The target is the FAD assembly factor SdhE from Betaproteobacteria, a small protein that helps attach the cofactor FAD to succinate dehydrogenase. The binder is a nanobody, a single antibody domain that reaches its target through three loops, CDR1, CDR2 and CDR3. Residues are numbered sequentially along each chain as shown.

Target sequence: MLSDVDLSRLRWRCRRGFLENDLVLERLLSARGNQFTDDEHTQLKTLLELDDNALWDIIAGRTNEFPADTRPMVQTLRDTLTKH

Starting nanobody: QVQLVESGGGLVQAGGSLRLSCAASGRTISNYAMGWFRQAPGKEREIVGAIRWDGGNPYYADSVRGRVTISRDYAQNTVYLQMNSLKPEDTAVYYCAARRRRYGGDPDDSRLYDYWGQGTQVTVSS

In silico complex, binder last:
Amino acid sequence: MLSDVDLSRLRWRCRRGFLENDLVLERLLSARGNQFTDDEHTQLKTLLELDDNALWDIIAGRTNEFPADTRPMVQTLRDTLTKH
Amino acid sequence: QVQLVESGGGLVQAGGSLRLSCAASGRTISNYAMGWFRQAPGKEREIVGAIRWDGGNPYYADSVRGRVTISRDYAQNTVYLQMNSLKPEDTAVYYCAARRRRYGGDPDDSRLYDYWGQGTQVTVSS
Repeated sequence: MLSDVDLSRLRWRCRRGFLENDLVLERLLSARGNQFTDDEHTQLKTLLELDDNALWDIIAGRTNEFPADTRPMVQTLRDTLTKH
Repeated sequence: QVQLVESGGGLVQAGGSLRLSCAASGRTISNYAMGWFRQAPGKEREIVGAIRWDGGNPYYADSVRGRVTISRDYAQNTVYLQMNSLKPEDTAVYYCAARRRRYGGDPDDSRLYDYWGQGTQVTVSS
């Protein structure tokens, strides 16, 4: 469960100015609120270091080239994209 | 390459309001996230708030949340900090800072800010 400070930092990181990524990230944040494990938080932050095209290729399933330890969060993001 | 000049500081009574300005020159700040930091005597410099290059999802420190608003004017290449309900604890030198657009790092990590102004004094009297 994220602290208020960590959640604010995460929201800062999730608005990127790329519509497709922003929609998936907003859906995830809305569904989770502060309910992220430490592992999920770390994995998401790692993915958020990528530029928008690289992140979108991963989320949309166009590539499986991503840090191996982020795979659970990649799957969560992919599920978020397809479940709506 | 980016020069930042703060203005608008001064003496204000507790409960009052003040608007700080940060004028940027050398480059447009449209690709920069902008932060306001403050440092009181004998204390470490701390974040007040930060605003992204696109204006979205501003970050505010807990100590000022609800009392400050950060905004930017792209045409004037300027960032503002509106402070309301000021307290004596808000007395500090306020610094404007700029960091290049990037998709990582926390908004309050001062090490990520490449350009800093010289600061403007805000003094809140009781």

The site posed a problem of mixed chemistry. One helix of the target and the loop after it display five arginines, R9, R11, R13, R15 and R16, around a broad aromatic residue, W12. Beside them lies a second patch, where L48 and L50 sit among the acids E49, D51 and D52. A binder therefore needed negative charge for the arginines, a flat or greasy surface for the tryptophan, and a loop able to follow the second patch closely.

In the starting model, the nanobody's CDR1 and CDR2 covered W12 with A33, A50, R52 and Y59, while CDR3 brought D106 and D108 to the arginines and Y103 to the acidic patch. Every structure and every outcome below was computed; no laboratory measurement of binding supports them.

## Mutant 1: D106S

The swap D106S replaced an acid in CDR3 with a small, uncharged serine, and predicted affinity decreased sharply. In the starting design, D106 lay against the target's R9 and formed salt bridges with both R9 and R13. With serine, the model no longer settled on a reliable arrangement, so there were no new contacts to compare. Serine cannot form a salt bridge, which may have contributed, but this mutant alone could not show how much. The starting design remained the current lead.

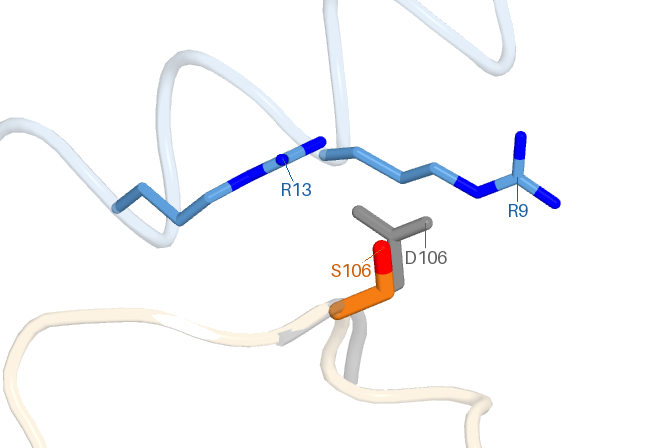
Close-up of D106S, with the old aspartate in gray, the new serine in orange and the target's R9 and R13 in blue. Only one of the repeated predictions is pictured each time, with dashes for its possible hydrogen bonds; a bond that most other predictions lack is treated as absent in the text.

## Mutant 2: G104M

G104M put a long, greasy side chain where CDR3 had none, and it was predicted to weaken binding. G104 had only grazed the target's R13, L48 and E49. M104 gained a hydrogen bond from its own backbone to R13, but the neighboring Y103 lost its packing against R16 and D51 and its hydrogen bond to D52. The likely reason is bulk: a large side chain in a tight spot may have pushed the tyrosine away. The current lead was still the starting design.

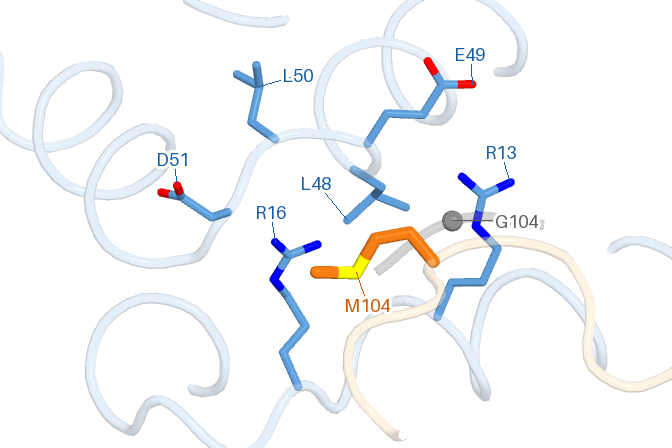
Close-up of G104M beside the target's R13, R16, L48, E49, L50 and D51.

## Mutant 3: W53E

In CDR2, W53E exchanged a large aromatic residue for an acid. Predicted binding was improved, and the swap was carried forward into a new current lead. Neither W53 nor E53 held a steady contact with the target, so the change showed only in CDR3: R101 gained a hydrogen bond to the backbone of the target's R16, and Y103 packed on L50 while losing its hydrogen bond to D52. These shifts do not fully explain the gain. One possible inference is that an added negative charge suits a surface so rich in arginine, even without direct contact.

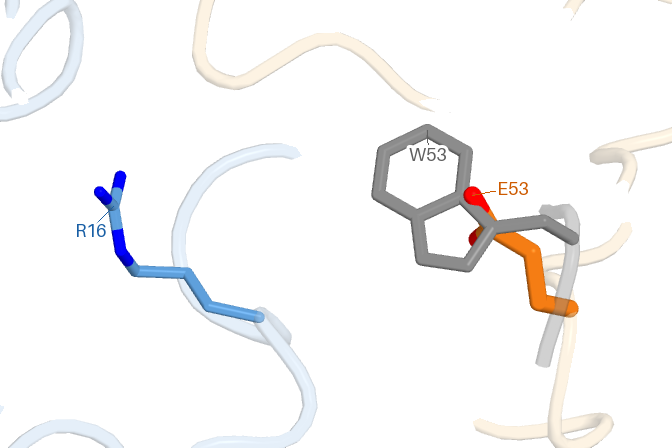
Close-up of W53E, with the target's R16.

## Mutant 4: R52K + R99E + D108G

This mutant combined R52K in CDR2 with R99E and D108G in CDR3, and its predicted affinity fell a long way below that of the current lead. K52 kept the contacts of R52, including hydrogen bonds to the backbone of the target's W12 and R15. E99 lost most of the packing that R99 had made on W12, and G108 gave up the salt bridge between D108 and the target's R9. N57 and R101 also lost hydrogen bonds to the target's backbone, though G104 gained one to R13 through its own backbone. Losing the charge pair with R9 is a plausible part of the cost, but three swaps arrived together and none can be blamed alone. The W53E design stayed in the lead.

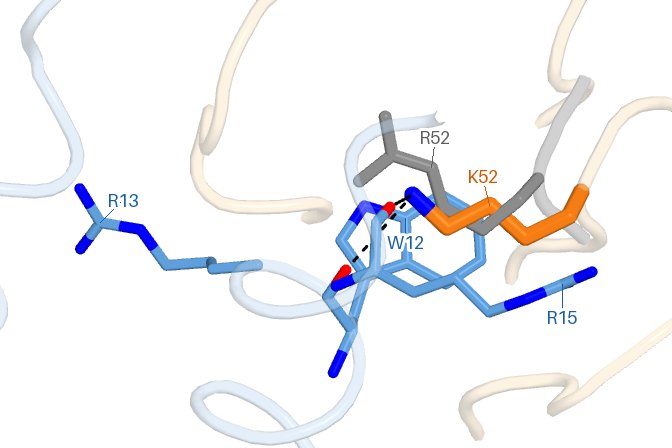
Close-up of R52K from this mutant, with the target's W12, R13 and R15.

## Mutant 5: R52K + D54S + Y103I

Here R52K came with D54S, also in CDR2, and Y103I in CDR3; together they were predicted to weaken binding. K52 again matched the contacts of R52. S54 lost the salt bridge that D54 had made with the target's R15, and N57 let go of R11 and R15. I103 still packed on L50, and now on E49, but no longer reached R16, D51 or D52. R101 gained a salt bridge with D52, evidently not enough to compensate. Serine's lack of charge beside an arginine may have mattered, though the swaps cannot be separated. The current lead did not change.

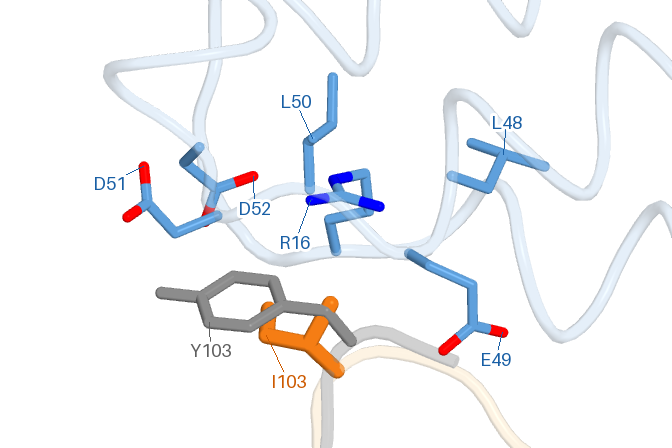
Close-up of Y103I from this mutant, with the target's R16, L48, E49, L50, D51 and D52.

## Mutant 6: G105P

G105P placed a rigid proline in CDR3, and predicted affinity decreased severely. In the current lead, G105 only brushed the target's W12, R13 and E49, so little direct contact was at stake. The mutant's model gave no dependable placement, leaving the contacts unable to explain the loss. Glycine is the most flexible residue and proline among the stiffest, so the loop of this particular lead may not have tolerated the change. The W53E design was kept.

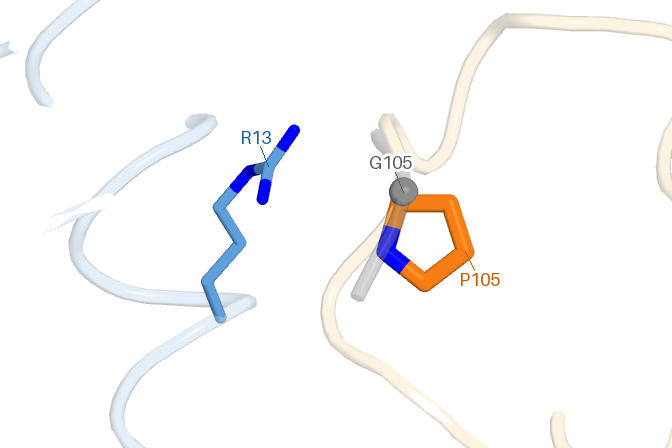
Close-up of G105P, laid onto the earlier design's pose, with the target's R13.

## Mutant 7: D106L

With D106L, a greasy side chain took the place of the CDR3 acid, and predicted binding was greatly reduced. D106 had packed on the target's R9 and formed a salt bridge with R13 in the current lead. No trustworthy pose emerged for L106. A bulky side chain that avoids water is a poor partner for two charged arginines, which probably contributed. The lead again passed on unaltered.

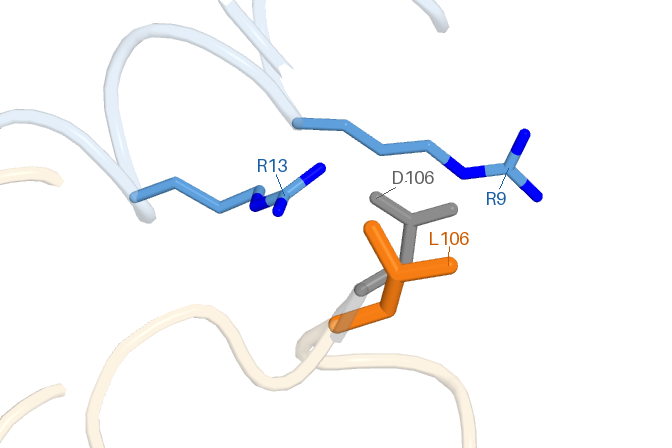
Close-up of D106L, with the target's R9 and R13.

## Mutant 8: N57T + D106R + P107A

N57T in CDR2 was joined by D106R and P107A in CDR3, and this mutant was predicted to bind far more weakly. Before the swaps, N57 held the backbone of the target's R11 through a hydrogen bond and packed on R11 and R15, D106 paired with R13, and P107 lay on R9 and W12. Afterward the model could not place the interface with any certainty. R106 would bring positive charge toward the positive R9 and R13, and like charges repel; that is the clearest suspect, but not an isolated one. The W53E design held its place.

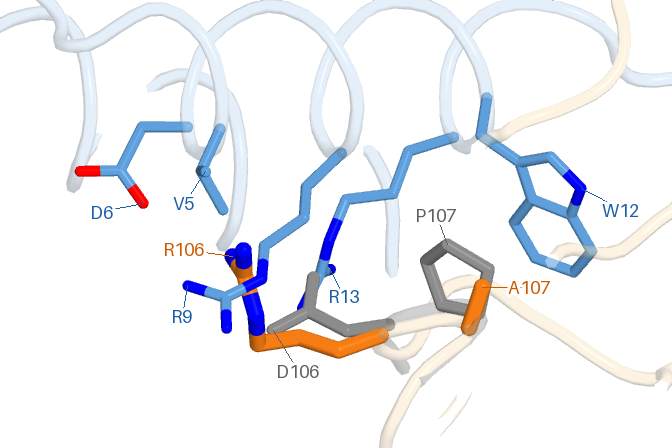
Close-up of D106R and P107A, laid onto the earlier design's pose, with the target's V5, D6, R9, W12 and R13.

## Mutant 9: R52Q + G105A + D108E

R52Q, G105A and D108E were made together, and predicted affinity dropped heavily. R52 had hydrogen-bonded to the backbone of the target's W12 and R15 and packed on both, while D108 had paired with R9. All of these became uncertain in the new model. Glutamine is polar but lacks arginine's charge, and E108 keeps the acid of D108, so R52Q looks the more disruptive of those two. That is only an inference, and G105A adds further doubt. None of the three was carried forward.

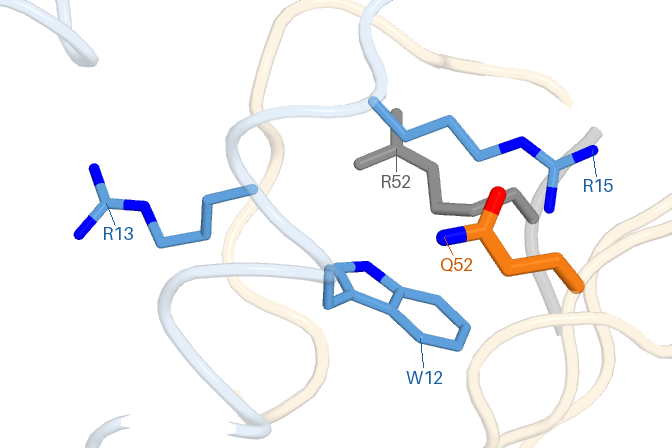
Close-up of R52Q from this mutant, with the target's W12, R13 and R15.

## Mutant 10: D106I

D106I tested another greasy side chain at this CDR3 position, and it was predicted to weaken binding markedly. The aspartate's packing on the target's R9 and its salt bridge with R13 had no reliable replacement, because the model did not converge on a clear arrangement. As with leucine, a bulky, uncharged side chain facing arginines is a likely mismatch. The current lead kept its aspartate.

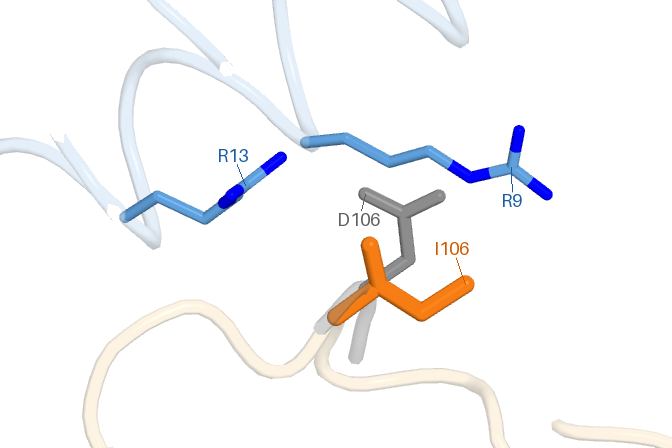
Close-up of D106I, with the target's R9 and R13.

## Mutant 11: R52Y

R52Y traded a long, charged CDR2 side chain for an aromatic one, and predicted binding was strongly reduced. Tyrosine might seem a natural partner for the target's W12, but R52 did more than cover that ring: it also packed on R15 and hydrogen-bonded to the backbone of both residues. The model offered no firm position for Y52. Tyrosine has a different shape and no positive charge, and so probably could not take over all those roles. R52 stayed in the lead.

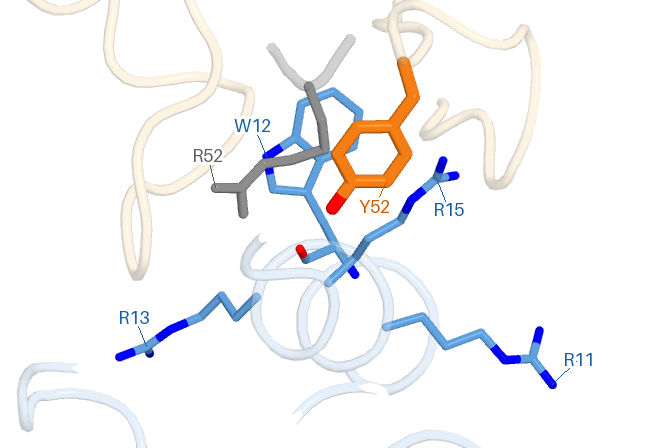
Close-up of R52Y, with the target's R11, W12, R13 and R15.

## Mutant 12: D106G

D106G removed the side chain from this CDR3 position altogether, and predicted affinity increased. The swap joined W53E in a new current lead. The salt bridge with the target's R13 disappeared, and G106 merely skimmed R9, W12 and R13. R101 lost its hydrogen bond to the backbone of R16, and Y103 its packing on R16 and D52. In exchange, the backbone of G104 bonded to that of L48. Glycine's small size and flexibility may have let CDR3 settle better there, making the lost charge affordable. Why serine, also small, fared so badly in the starting design is not clear from the contacts.

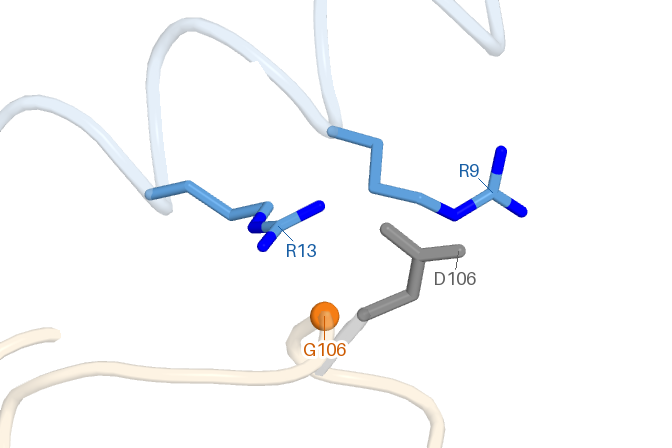
Close-up of D106G, with the target's R9 and R13.

## Mutant 13: G105V

G105V added a branched side chain next to the new glycine, and predicted affinity decreased greatly. In the current lead, the backbone of G105 made hydrogen bonds to the target's R13 and E49. The mutant yielded no clear pose, so the fate of those bonds is unknown. Added bulk at a point of close backbone contact is a reasonable suspect. The lead with W53E and D106G continued.

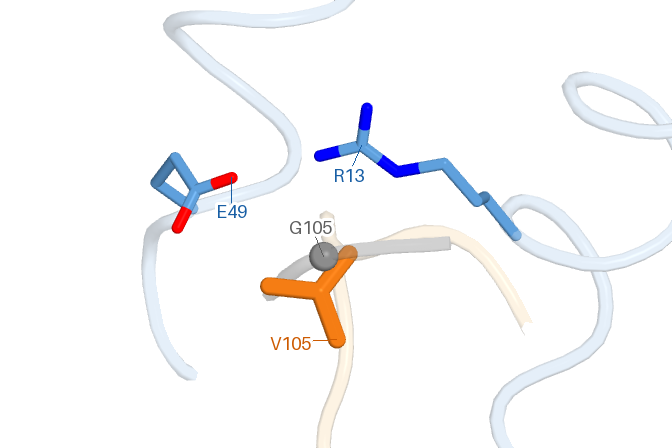
Close-up of G105V, laid onto the earlier design's pose, with the target's R13 and E49.

## Mutant 14: G56L + R102Y + G104E

G56L in CDR2 was combined with R102Y and G104E in CDR3, and the trio was predicted to weaken binding severely. G56 had barely met the target's R15, R102 had packed on R16, and the backbone of G104 had bonded to that of L48. None of these contacts could be traced reliably afterward. E104 would put an acid near the target's own E49, where like charges repel, but the other two swaps may have contributed as well. All three were dropped.

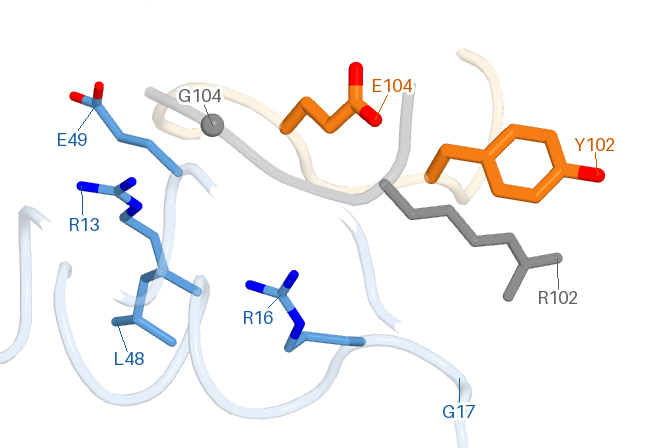
Close-up of G104E and R102Y, with the target's R13, R16, G17, L48 and E49.

## Mutant 15: I51E

I51E introduced an acid in CDR2 in place of a greasy residue, and predicted binding was much reduced. I51 made only slight contact with the target's W12, so lost contact alone seems a weak explanation, and no steady arrangement appeared for E51. A charge is probably costly in a spot that had held a water-avoiding side chain. The current lead retained I51.

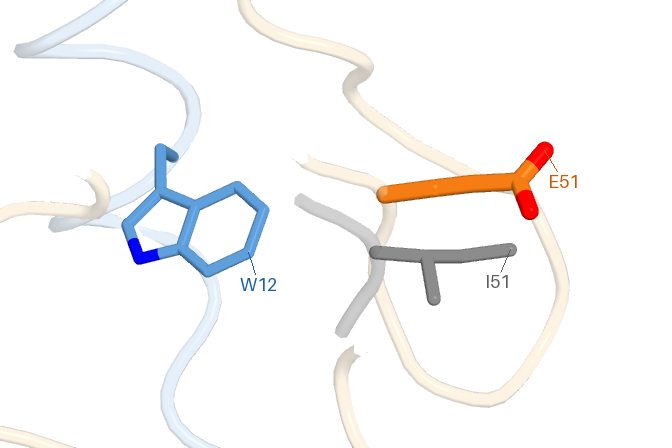
Close-up of I51E, with the target's W12.

## Mutant 16: R52K

This time R52K stood alone, and predicted affinity still decreased sharply. K52 kept its hydrogen bonds to the backbone of the target's W12 and R15 and its packing on W12, but not the packing on R15. Nearby, D54 no longer packed on R15, and N57 lost both its hydrogen bond to the backbone of R11 and its packing there. Arginine's charged group is broad and flat, while lysine's is compact, so lysine may have been less able to hold this neighborhood together. Positive charge alone was not sufficient, and R52 remained.

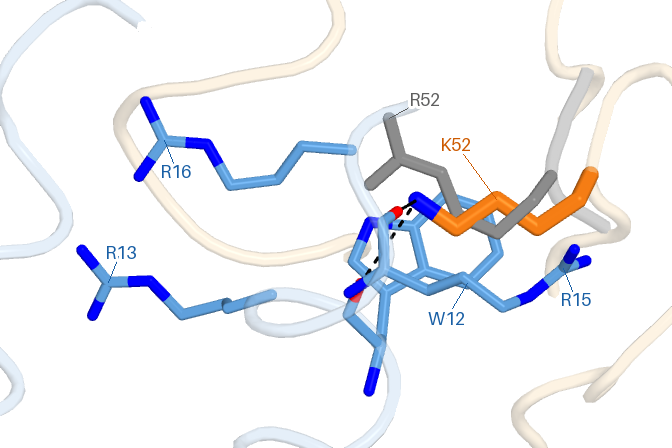
Close-up of R52K, with the target's W12, R13, R15 and R16.

## Mutant 17: G105P + D108E + D109E

G105P returned, now with D108E and D109E, all in CDR3, and predicted binding was improved. All three swaps were carried forward. P105 packed on the target's E49 but gave up the backbone hydrogen bonds of G105 to R13 and E49; G104 gained one to R13 through its own backbone. E108 preserved the salt bridge with R9, as expected of another acid, while P107 lost its packing on R9. Neither D109 nor E109 touched the target steadily. The gain belongs to the combination, and the contacts do not show which swap produced it.

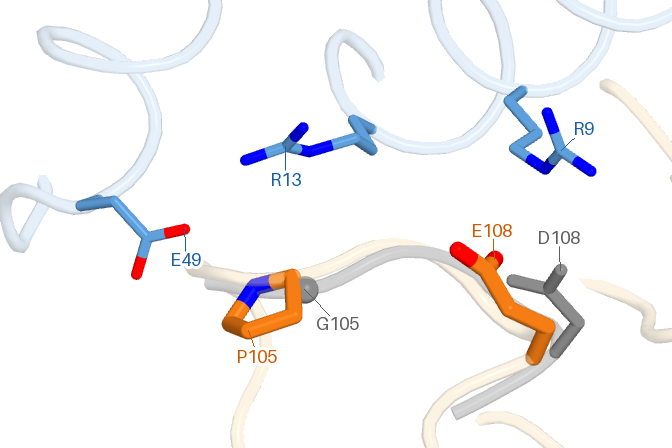
Close-up of G105P and D108E, with the target's R9, R13 and E49.

## What this site asks of a binder

The last lead was the best design overall, with predicted affinity far above that of the start. It carries W53E + D106G + G105P + D108E + D109E.

Final nanobody: QVQLVESGGGLVQAGGSLRLSCAASGRTISNYAMGWFRQAPGKEREIVGAIREDGGNPYYADSVRGRVTISRDYAQNTVYLQMNSLKPEDTAVYYCAARRRRYGPGPEESRLYDYWGQGTQVTVSS

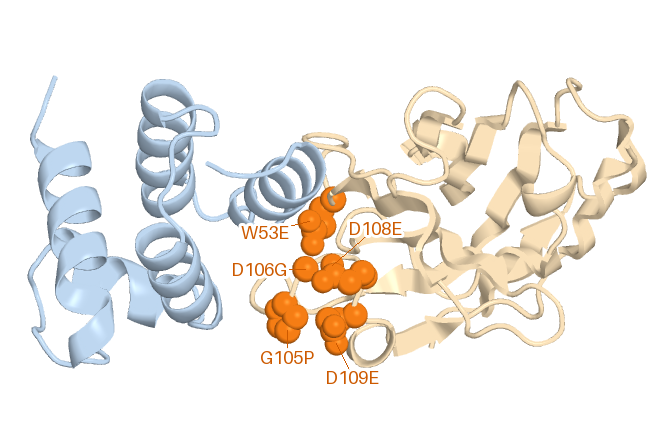
The whole final complex, with the target in pale blue, the binder in pale orange and the side chains that differ from the start as orange spheres.

The predictions favor a binder that holds W12 and the nearby arginines with CDR2 while CDR3 stays close to the second patch. Position 52 carries much of this and favors arginine: lysine failed even alone, tyrosine failed alone, and glutamine failed in company. Around it, N57 and the acid D54 hold R11 and R15, though their replacements were tested only in combinations. A33, A50 and Y59 also cover W12 but were never varied. Position 51 favors a greasy residue over an acid, whereas position 53, without steady contact, favored glutamate over tryptophan.

In CDR3, position 108 favors an acid to pair with R9. Position 106 favors glycine in the later design; leucine and isoleucine did badly, as did serine in the starting design and arginine in a combination. Position 104 is best left as glycine, since its backbone meets R13 and L48. Position 105 depends on its setting: proline failed alone but was accepted after D106G, alongside D108E and D109E. Tyrosine at 103 reaches E49, L50 and D51, and its only replacement was tested with other swaps.

The predictions advise against bulk at 104, greasy side chains at 106, and any exchange of R52. They also suggest that a charge pair is worth keeping only where the loop can afford it: the one at 108 persisted, while the one at 106 proved dispensable.